# A Nanobody on the Phage gp6-like Head-Tail Connector Protein

The surface in question is mostly helix: a stretch lined with small alanines, a second helical face carrying polar and oily side chains, and a few loops at the edges. A nanobody covered it with all three of its variable loops (CDRs) and part of its framework. The target was a phage gp6-like head-tail connector protein from Lactobacillaceae, possibly one domain of it.

The target sequence: MAESLITDEMVAEFKAHMHITHSREDPYLRGLLETSAAAVMAITNDKALTDKRVVELVYQRARYAYNDQLEWFDANFQSMLMNLAIENYEGVPDQDNE

The starting nanobody: QVKLQQSGGGLVQPGGSLRLSCAASESISGINTMGWYRQAPGNQRELVATIADSGLELYADSVKGRFTISRDNAKNTVYLQMNNLEPGDTAVYYCNLNLVDVRTGQDEYWGQGTQVTVSS

Predicted starting complex, target first:
């Protein structure tokens, strides 16, 4: 099976950001991160999840989802999402890194 | 394998309108973004507008207020309504579909391109 781009380290980092110290929700938190990563990557056309700005947006989206506030994410981060999406297409389109 | 078939485009006078369409060969499900990009001779391809499966619409500053992106999921089709066209809008317009799965990465699909020419 293909391995997820969401690593155990990312789950741990997200938990630290959220001040979560137990492991009872880890499968749920991983799911939030996976869904959030896919959504942000699809919008920004980031291909590798290595840009720290993209990773921060993934954590923010997952935090909004965790707090039942997901409907506010797009509006609150629209400018950052747009800037990253434009940056990826201002140069030569590049699919080689995937 | 998804294929994107574009239609619309052509020659139009300044101030005119065109509607571009892009139909996918099969249903699009999962997390995705569809969009329109354009390339004029001698320039790099640039983002025009995108629409995510969440409904988020993004527009380049040069087209805000004149262009509207929309999608019809029942027809697997994305549209770009272009109003008040200017000579600077002259370009080949490309449809894009970006499907993302964090386990397999991104699958990108591009349409064949449609010429839009805005000239007196």
């Amino acid at each position: 099976m293909a391995e997820s781009l969401i690593t155990d380290e990312m789950v741990a980092e997200f938990k630290a950001h959220m001040h979560i110290t137990h492991s009872r929700e880890d499968p749920y938190l991983r799911g939030l991160l996976e869904t959030s990563a896919a959504a942000v990557m699809a919008i920004t056309n980031d291909k590798a999840l290595t840009d720290k700005r993209v990773v921060e947006l993934v954590y923010q989206r997952a935090r909004y989802a965790y707090n039942d506030q997901l409907e506010w994410f797009d509006a609150n981060f629209q400018s950052m999402l747009m800037n990253l999406a434009i940056e990826n297409y201002e140069g030569v389109p590049d699919q080689d890194n995937e | 394998q998804v294929k994107l078939q574009q239609s619309g485009g052509g020659l139009v006078q300044p101030g005119g309108s065109l509607r571009l369409s892009c139909a996918a060969s099969e249903s699009i499900s999962g997390i995705n973004t569809m969009g329109w990009y354009r390339q004029a001779p001698g320039n790099q391809r640039e983002l025009v507008a995108t629409i995510a499966d969440s409904g988020l619409e993004l527009y380049a500053d040069s087209v805000k207020g004149r262009f509207t992106i929309s999608r019809d999921n029942a027809k697997n089709t994305v549209y770009l309504q272009m109003n008040n066209l200017e000579p600077g809008d002259t370009a080949v317009y490309y449809c894009n579909l970006n499907l993302v799965d964090v386990r397999t990465g991104q699958d990108e699909y591009w349409g064949q391109g449609t010429q839009v020419t805005v000239s007196s």

Residues are numbered sequentially along each chain. The structures were computed, and each outcome came from comparing a prediction model's interface scores; nothing was measured.

In the starting model, the binder's Ile31 and Val100 lay against the target's alanine-rich helix, around Ala38. Leu56 and Leu58 met the second face at Asp74, Gln78 and Met82. The long CDR3 reached target residues Ala2 to Leu5 at one end and Asn45 to Lys47 at the other. Each design below altered the current lead, meaning the best version so far.

## 1. Asn98Gly

The first design changed Asn98, in CDR3, to glycine, and predicted binding was much weaker. The starting nanobody remained the current lead. Asn98 had hydrogen-bonded through its side chain to the backbone of target Ala42 and also to target Asn45. Glycine has no side chain to make such bonds, which probably contributed to the loss, although the model did not settle on a reliable placement for the variant.

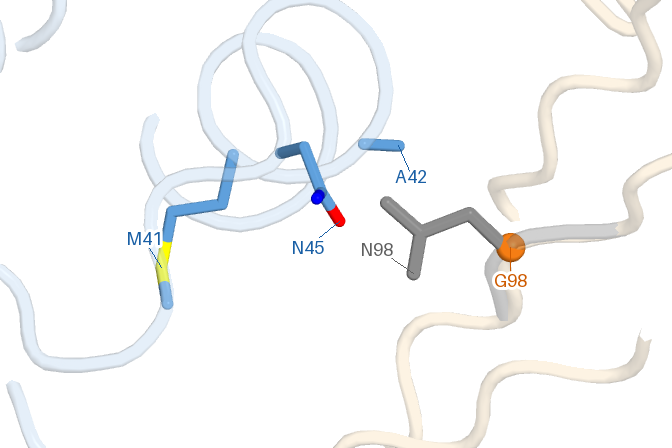
Asn98Gly laid onto the earlier design's pose, with the old side chain in gray, the new residue in orange and target residues Met41, Ala42 and Asn45 in blue. Each close-up shows one of several predicted models, with close polar atoms joined by dashes; the text follows the consensus of the predictions, so the two can differ.

## 2. Tyr109Lys

Here Tyr109, near the end of CDR3, became lysine. This design came out ahead in the prediction and became the current lead. Neither the tyrosine nor the lysine held a lasting contact with the target, so the contacts do not explain the gain.

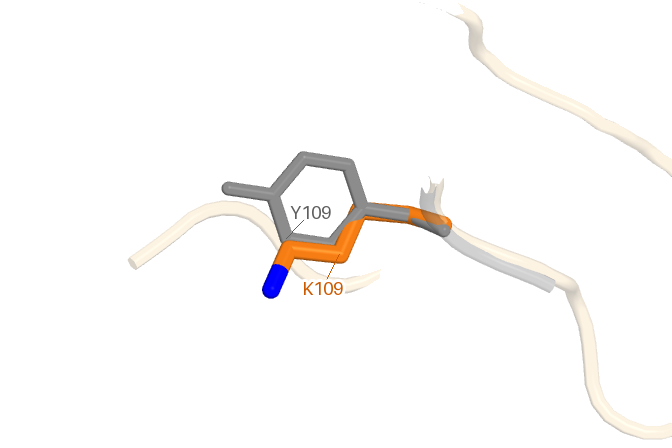
Tyr109Lys, with no target residue close enough to be drawn.

## 3. Val102Tyr/Arg103Lys

Two neighbors in CDR3 changed together, and the pair was predicted to bind more weakly. The lead kept Val102 and Arg103. Val102 had shared a backbone-to-backbone hydrogen bond with target Leu5 and rested on Glu34, Ala37 and Ala38. Tyr102 bonded to Glu34 but kept only that neighbor. Arg103 had formed a salt bridge with Glu34 and covered Ala2, Glu3 and Ser4, whereas Lys103 only grazed Ala2. The lost salt bridge may have mattered, but the two changes cannot be separated.

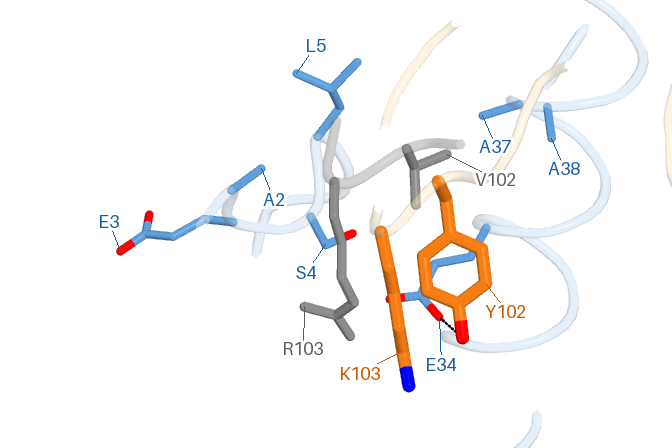
Val102Tyr/Arg103Lys beside target residues Ala2, Glu3, Ser4, Leu5, Glu34, Ala37 and Ala38.

## 4. Thr33Tyr

Thr33, in CDR1, was replaced by tyrosine, and the design was far less likely to bind, by the model. The current lead stood. The threonine side chain had hydrogen-bonded to the backbone of target Ala42 and sat against that same residue. Tyrosine is much larger and may not have fitted there, but without a trustworthy pose for the variant, that stays a guess.

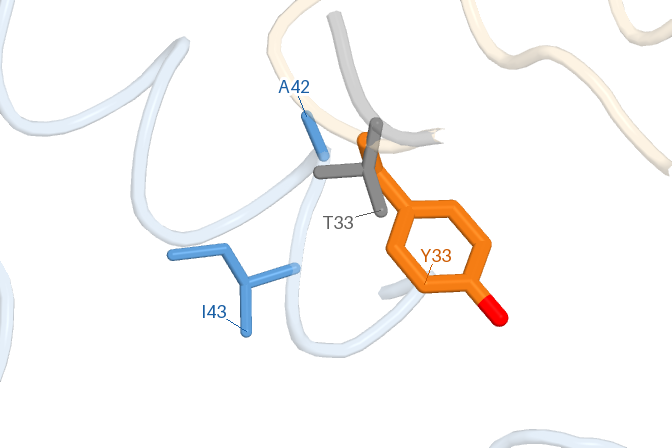
Thr33Tyr laid onto the earlier design's pose, with target residues Ala42 and Ile43.

## 5. Arg103Tyr/Gln106Asn

This design changed two CDR3 positions, Arg103 to tyrosine and Gln106 to asparagine. It was superior by the score, and both changes were carried forward. Tyr103 gave up the arginine's salt bridge with target Glu34 but hydrogen-bonded to the same residue, while lying against Glu3, Ser4 and Glu34. Asn106 kept the side-chain bond to the backbone of target Asp46 and the contact with Lys47, though not the glutamine's hydrogen bond to Lys47. Val102 also lost its contact with Ala38. These exchanges do not plainly account for the gain, nor show which change earned it.

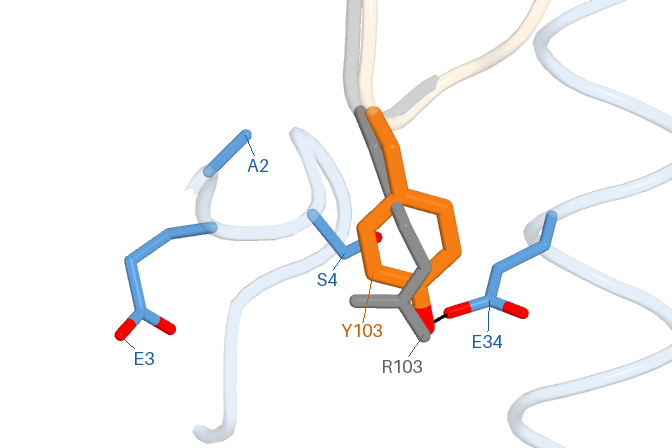
Arg103Tyr, with target residues Ala2, Glu3, Ser4 and Glu34.

## 6. Tyr59Val

Tyr59, at the edge of CDR2, became valine, and predicted binding was essentially unchanged. The current lead kept its tyrosine. Both side chains made only glancing contact with target Met82, which suggests that little depended on this position. Elsewhere, binder Arg45 gained a hydrogen bond to target Tyr89 and packed against it, the backbone of binder Glu57 bonded to Gln78, and binder Glu108 lost its bond to Tyr89.

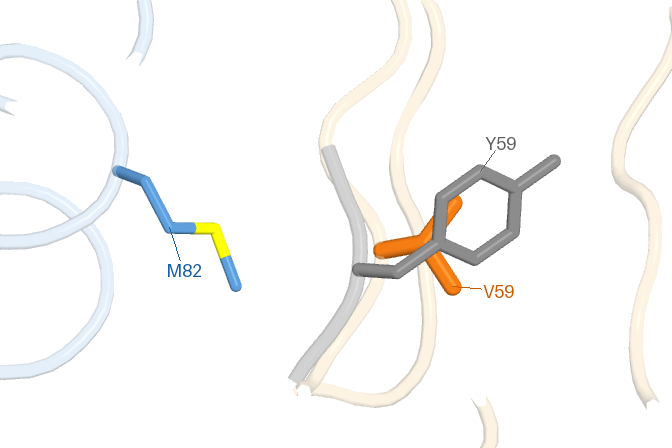
Tyr59Val near target residue Met82.

## 7. Val102Ile

With Val102 changed to isoleucine, the design came out behind in the prediction, so valine stayed. In the lead, Val102 held its backbone-to-backbone bond with target Leu5 and touched Glu34. Ile102 lay against Ser4, Leu5 and Glu34, but the backbone bond was gone, and neighboring Tyr103 lost both its hydrogen bond to Glu34 and its packing there. The slightly larger side chain may have disturbed how this part of the loop settled.

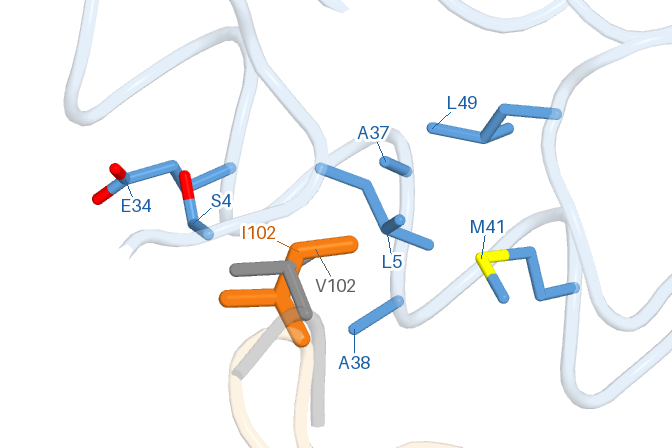
Val102Ile among target residues Ser4, Leu5, Glu34, Ala37, Ala38, Met41 and Leu49.

## 8. Val102Lys/Tyr103Phe

This design paired a lysine at 102 with a phenylalanine at 103, and predicted binding was much weaker. Neither change was kept. Lys102 preserved the backbone bond with target Leu5 and the contact with Glu34. Phe103 touched Ala2, Glu3 and Ser4 but lost both the hydrogen bond and the packing that Tyr103 had made with Glu34. Phenylalanine lacks tyrosine's hydroxyl, a likely part of the loss. Binder Glu108 also lost its bond to Tyr89, and the pair alone does not divide the blame.

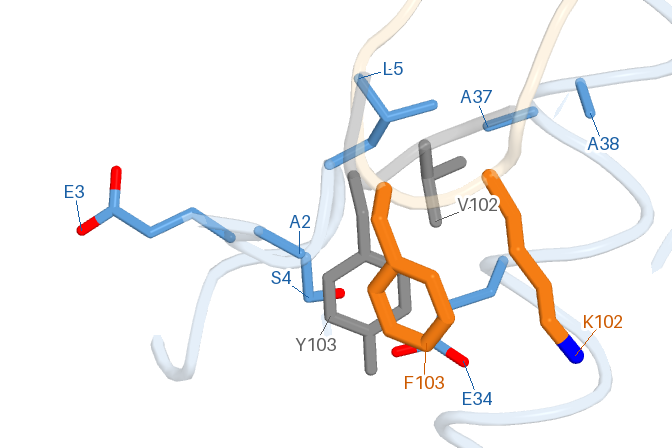
Val102Lys/Tyr103Phe, with target residues Ala2, Glu3, Ser4, Leu5, Glu34, Ala37 and Ala38.

## 9. Tyr103Phe

Now the phenylalanine at 103 appeared alone, and it was predicted to bind more weakly than the current lead, which therefore kept Tyr103. Phe103 still lay against target Glu3, Ser4 and Glu34, and it added Ala2. What vanished was the hydrogen bond to Glu34, consistent with the missing hydroxyl being costly. Val102 picked up Ala37 and Ala38, while Asn106 lost its bond to the backbone of Asp46. The drop was smaller than for the previous pair, so Lys102 probably added to that pair's loss.

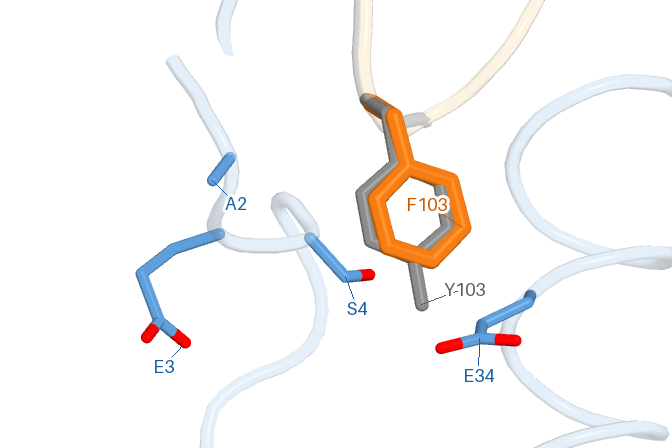
Tyr103Phe, with target residues Ala2, Glu3, Ser4 and Glu34.

## 10. Leu56Asp

Leu56, in CDR2, was changed to aspartate, and the design was far inferior by the score. Leucine remained in the lead, where it packed against target Asp74 and Gln78. An aspartate would put a negative charge near the target's own Asp74, a probable source of repulsion. The model found no dependable pose for the variant, so its actual contacts are unknown.

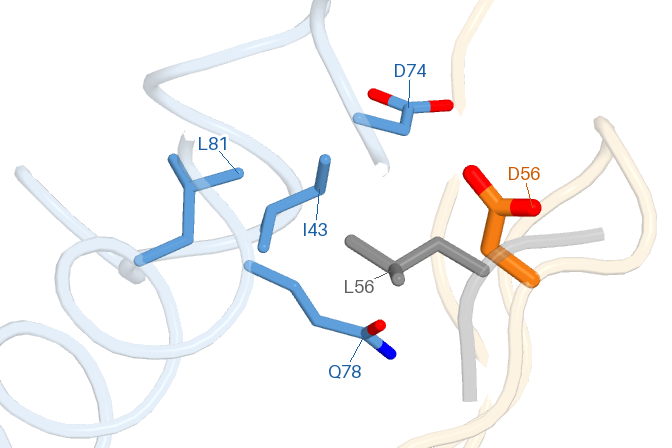
Leu56Asp, with target residues Ile43, Asp74, Gln78 and Leu81.

## 11. Tyr103Ile

At position 103, isoleucine replaced tyrosine, and predicted binding was weaker. The current lead held. Ile103 rested on target Ala2 and Ser4 but had no contact with Glu3 or Glu34. Its side chain cannot hydrogen-bond, which probably hurt beside a charged glutamate. Val102 gained packing with Leu5, Ala37 and Ala38, yet this did not make up the difference in the prediction.

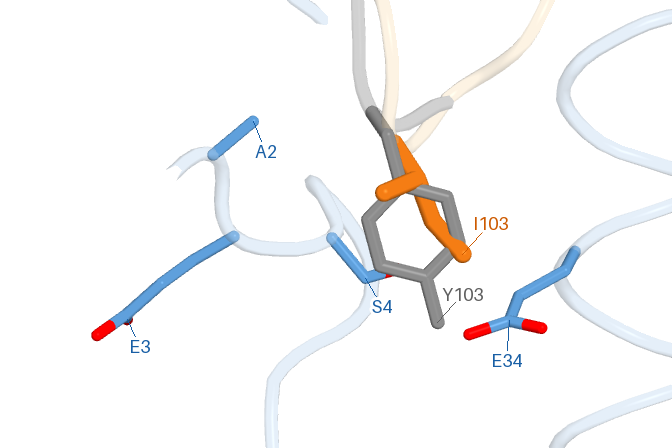
Tyr103Ile, with target residues Ala2, Glu3, Ser4 and Glu34.

## 12. Val102Arg

An arginine in place of Val102 made the design much less likely to bind, by the model, and it was set aside. Arg102 still lay against target Glu34, but no salt bridge appeared despite the opposite charges. The backbone bond with Leu5 was lost, as were Tyr103's hydrogen bond and packing with Glu34 and Asn106's bond to the backbone of Asp46. The long side chain may have displaced the contacts around it.

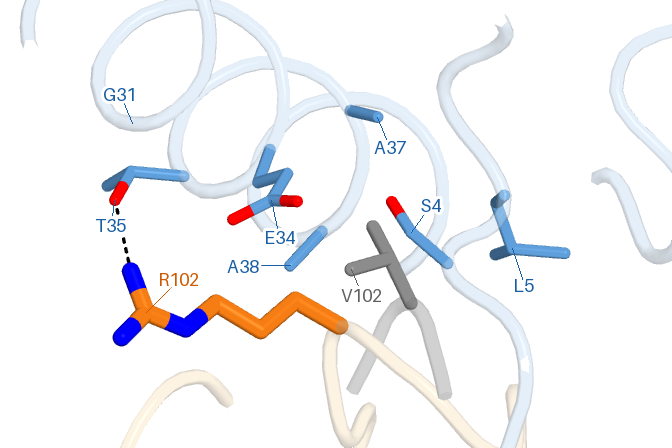
Val102Arg among target residues Ser4, Leu5, Gly31, Glu34, Thr35, Ala37 and Ala38.

## 13. Val102Phe

Val102 became phenylalanine in this design, which was predicted to bind far more weakly. The lead's valine again stayed, with its Leu5 backbone bond and its contact with target Glu34. The variant's placement was too uncertain to read contacts from. Phenylalanine's bulk is a plausible reason, given that even isoleucine had fared worse than valine.

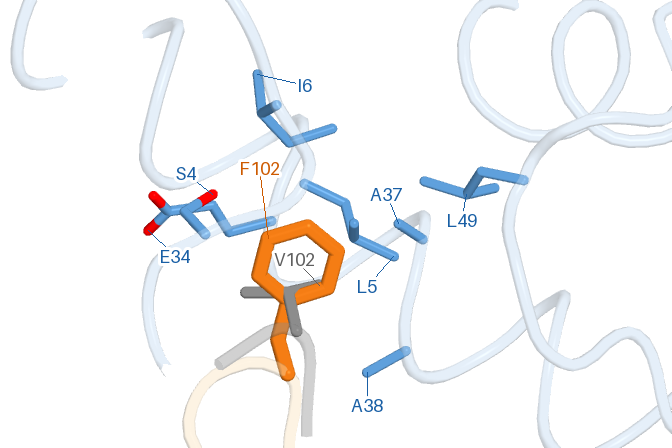
Val102Phe, with target residues Ser4, Leu5, Ile6, Glu34, Ala37, Ala38 and Leu49.

## 14. Ile31Leu/Ala52Gln

This design changed Ile31 in CDR1 to leucine and Ala52 in CDR2 to glutamine, and it fell far behind in the prediction. The current lead was unaltered. There, Ile31 packed against target Thr35, Ala38 and Ala39, and Ala52 against Ile43. Glutamine is larger and more polar than alanine, so it may have suited oily Ile43 poorly. With no firm pose and two changes at once, neither can be singled out.

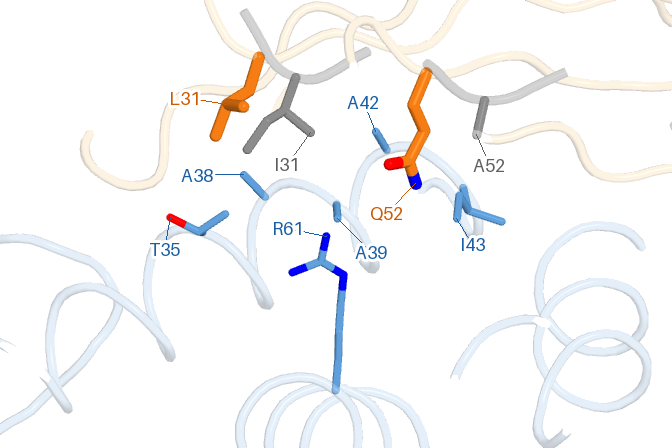
Ile31Leu/Ala52Gln, with target residues Thr35, Ala38, Ala39, Ala42, Ile43 and Arg61.

## 15. Asn98Val/Val102Gly

Two CDR3 changes, valine at 98 and glycine at 102, left predicted binding much weaker, and the lead kept both original residues. Val98 packed against target Ala42 but lost the asparagine's hydrogen bonds to the Ala42 backbone and to Asn45, as expected of a nonpolar side chain. Gly102 only brushed Ser4 and Leu5, without the former backbone bond. Tyr103 lost its bond to Glu34, while binder Glu108 gained one to Asn45. The two effects remain tangled.

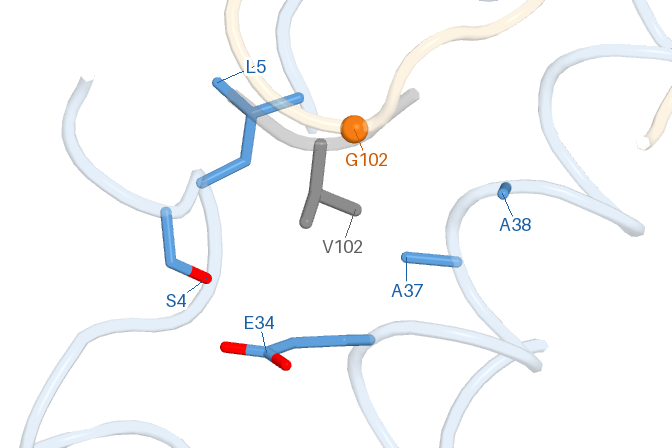
Val102Gly in this design, with target residues Ser4, Leu5, Glu34, Ala37 and Ala38.

## 16. Val100Ile/Val102Gly

Val100 became isoleucine and Val102 became glycine. The design was predicted to bind much more weakly, so it was not taken forward. In the lead, Val100 nestled against target Ala38, Met41 and Ala42, while Val102 touched Glu34 and bonded with Leu5. Glycine removes a side chain that had touched the target, one likely cost. The pose was unreliable, however, and the share due to Ile100 is unknown.

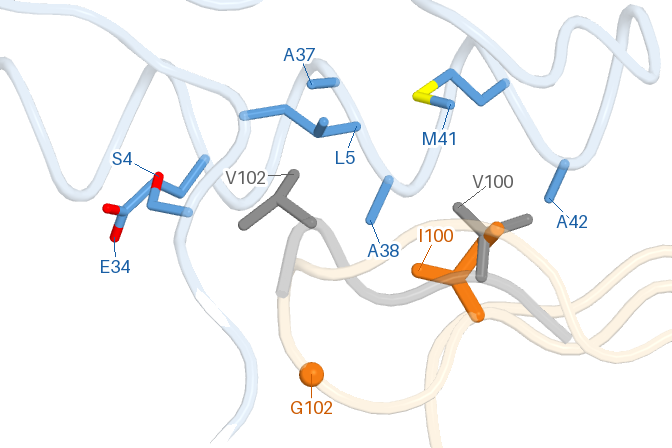
Val100Ile/Val102Gly, with target residues Ser4, Leu5, Glu34, Ala37, Ala38, Met41 and Ala42.

## 17. Glu108Tyr

Glu108, late in CDR3, was changed to tyrosine, and predicted binding was stronger. This design became the current lead. The glutamate had formed a salt bridge with target Lys47 and a hydrogen bond to Tyr89. Tyr108 instead bonded to Asn45, packed on Val92, Pro93 and Asn97, and paired backbone to backbone with Asn97. A large aromatic ring probably suited the nonpolar valine and proline better than a charged group did.

The surroundings shifted too. Binder Tyr37 exchanged its packing on Tyr89 for a hydrogen bond to Asn45, Arg45 reached Asp94, and Glu46 packed on Tyr89. Tyr103 no longer packed on Glu34, nor Asn106 on Lys47.

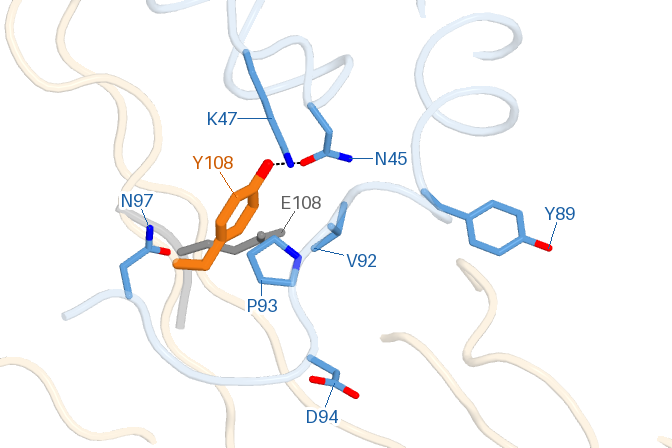
Glu108Tyr, with target residues Asn45, Lys47, Tyr89, Val92, Pro93, Asp94 and Asn97.

## 18. Asn106Glu/Asp107Gly

In this design Asn106 became glutamate and Asp107 became glycine, and it was far inferior by the score. The lead kept its asparagine and aspartate. Asn106 had bonded through its side chain to the backbone of target Asp46 and through its own backbone to Asn97. Glu106 packed on Lys47 but made neither bond, and its negative charge may have been unwelcome near Asp46. Asp107 had only skimmed Asn97, and Gly107 touched nothing steadily. Tyr108 also lost its contact with Pro93. The contributions of the two changes cannot be told apart.

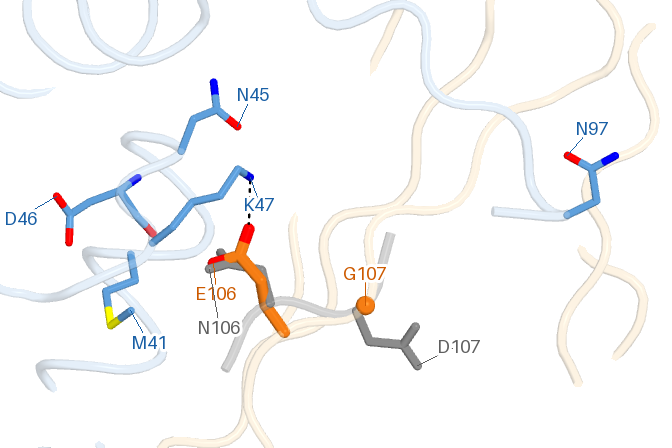
Asn106Glu/Asp107Gly, with target residues Met41, Asn45, Asp46, Lys47 and Asn97.

## 19. Gly105Asp

Gly105, in CDR3, was changed to aspartate, and the design was much less likely to bind, by the model. The current lead survived intact. Glycine had come only lightly against target Met41, and aspartate made no lasting contact. Around it, binder Arg45 left Asp94 for Tyr89, Glu46 and Leu47 lost Tyr89, Tyr37 packed on Tyr89, and Tyr103 regained packing on Glu34. This mixed reshuffling does not explain so large a drop.

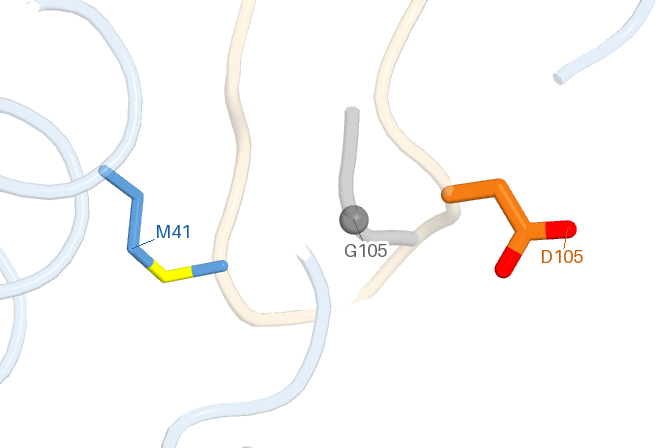
Gly105Asp near target residue Met41.

## The overall best

The best design was the one reached with Glu108Tyr. It combined Arg103Tyr, Gln106Asn, Glu108Tyr and Tyr109Lys, and it was predicted to bind far more tightly than the starting nanobody.

The final sequence: QVKLQQSGGGLVQPGGSLRLSCAASESISGINTMGWYRQAPGNQRELVATIADSGLELYADSVKGRFTISRDNAKNTVYLQMNNLEPGDTAVYYCNLNLVDVYTGNDYKWGQGTQVTVSS

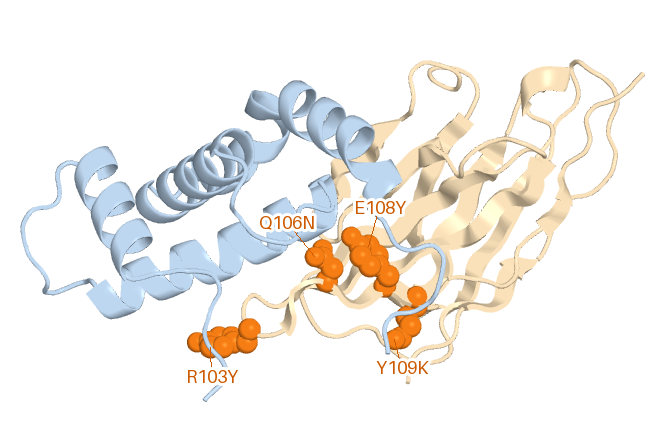
The whole final complex, with the target in pale blue, the binder in pale orange and the side chains that differ from the start as orange spheres.

## What this target wants from a binder

The predictions favored small, well-fitted side chains against the target's alanine-rich helix. At binder position 102, valine outscored isoleucine, phenylalanine and arginine in single changes; tyrosine, lysine and glycine also fell behind, though only alongside other changes. Thr33 likewise looked better left small and able to hydrogen-bond. Ile31, Ala52 and Val100 made nonpolar contacts in the final model, but they were changed only in pairs, so their individual weight is uncertain.

Polar side chains were favored where they met specific partners. Asn98 served target Ala42 and Asn45, and losing it alone was costly. Tyr103 paired with Glu34, and both phenylalanine and isoleucine scored worse there. Asn106 bonded to the backbone of Asp46; glutamate looked unpromising, though it was tried only with a second change.

Near target Val92, Pro93 and Asn97, an aromatic residue at 108 was preferred to glutamate. Beside Asp74, a nonpolar residue at 56 was preferred to a negative charge. Lysine at 109 was also favored; it packed on Asp96 in the final model, but had shown no steady contact when it was introduced. Position 59 seemed tolerant, while Gly105 was best left alone, for reasons the contacts do not reveal.

The predictions therefore advise against adding bulk or charge at 102, removing the hydrogen-bonding side chains at 98 and 103, or placing acidic groups near the target's own aspartates. Whether any of these nanobodies truly binds remains unknown.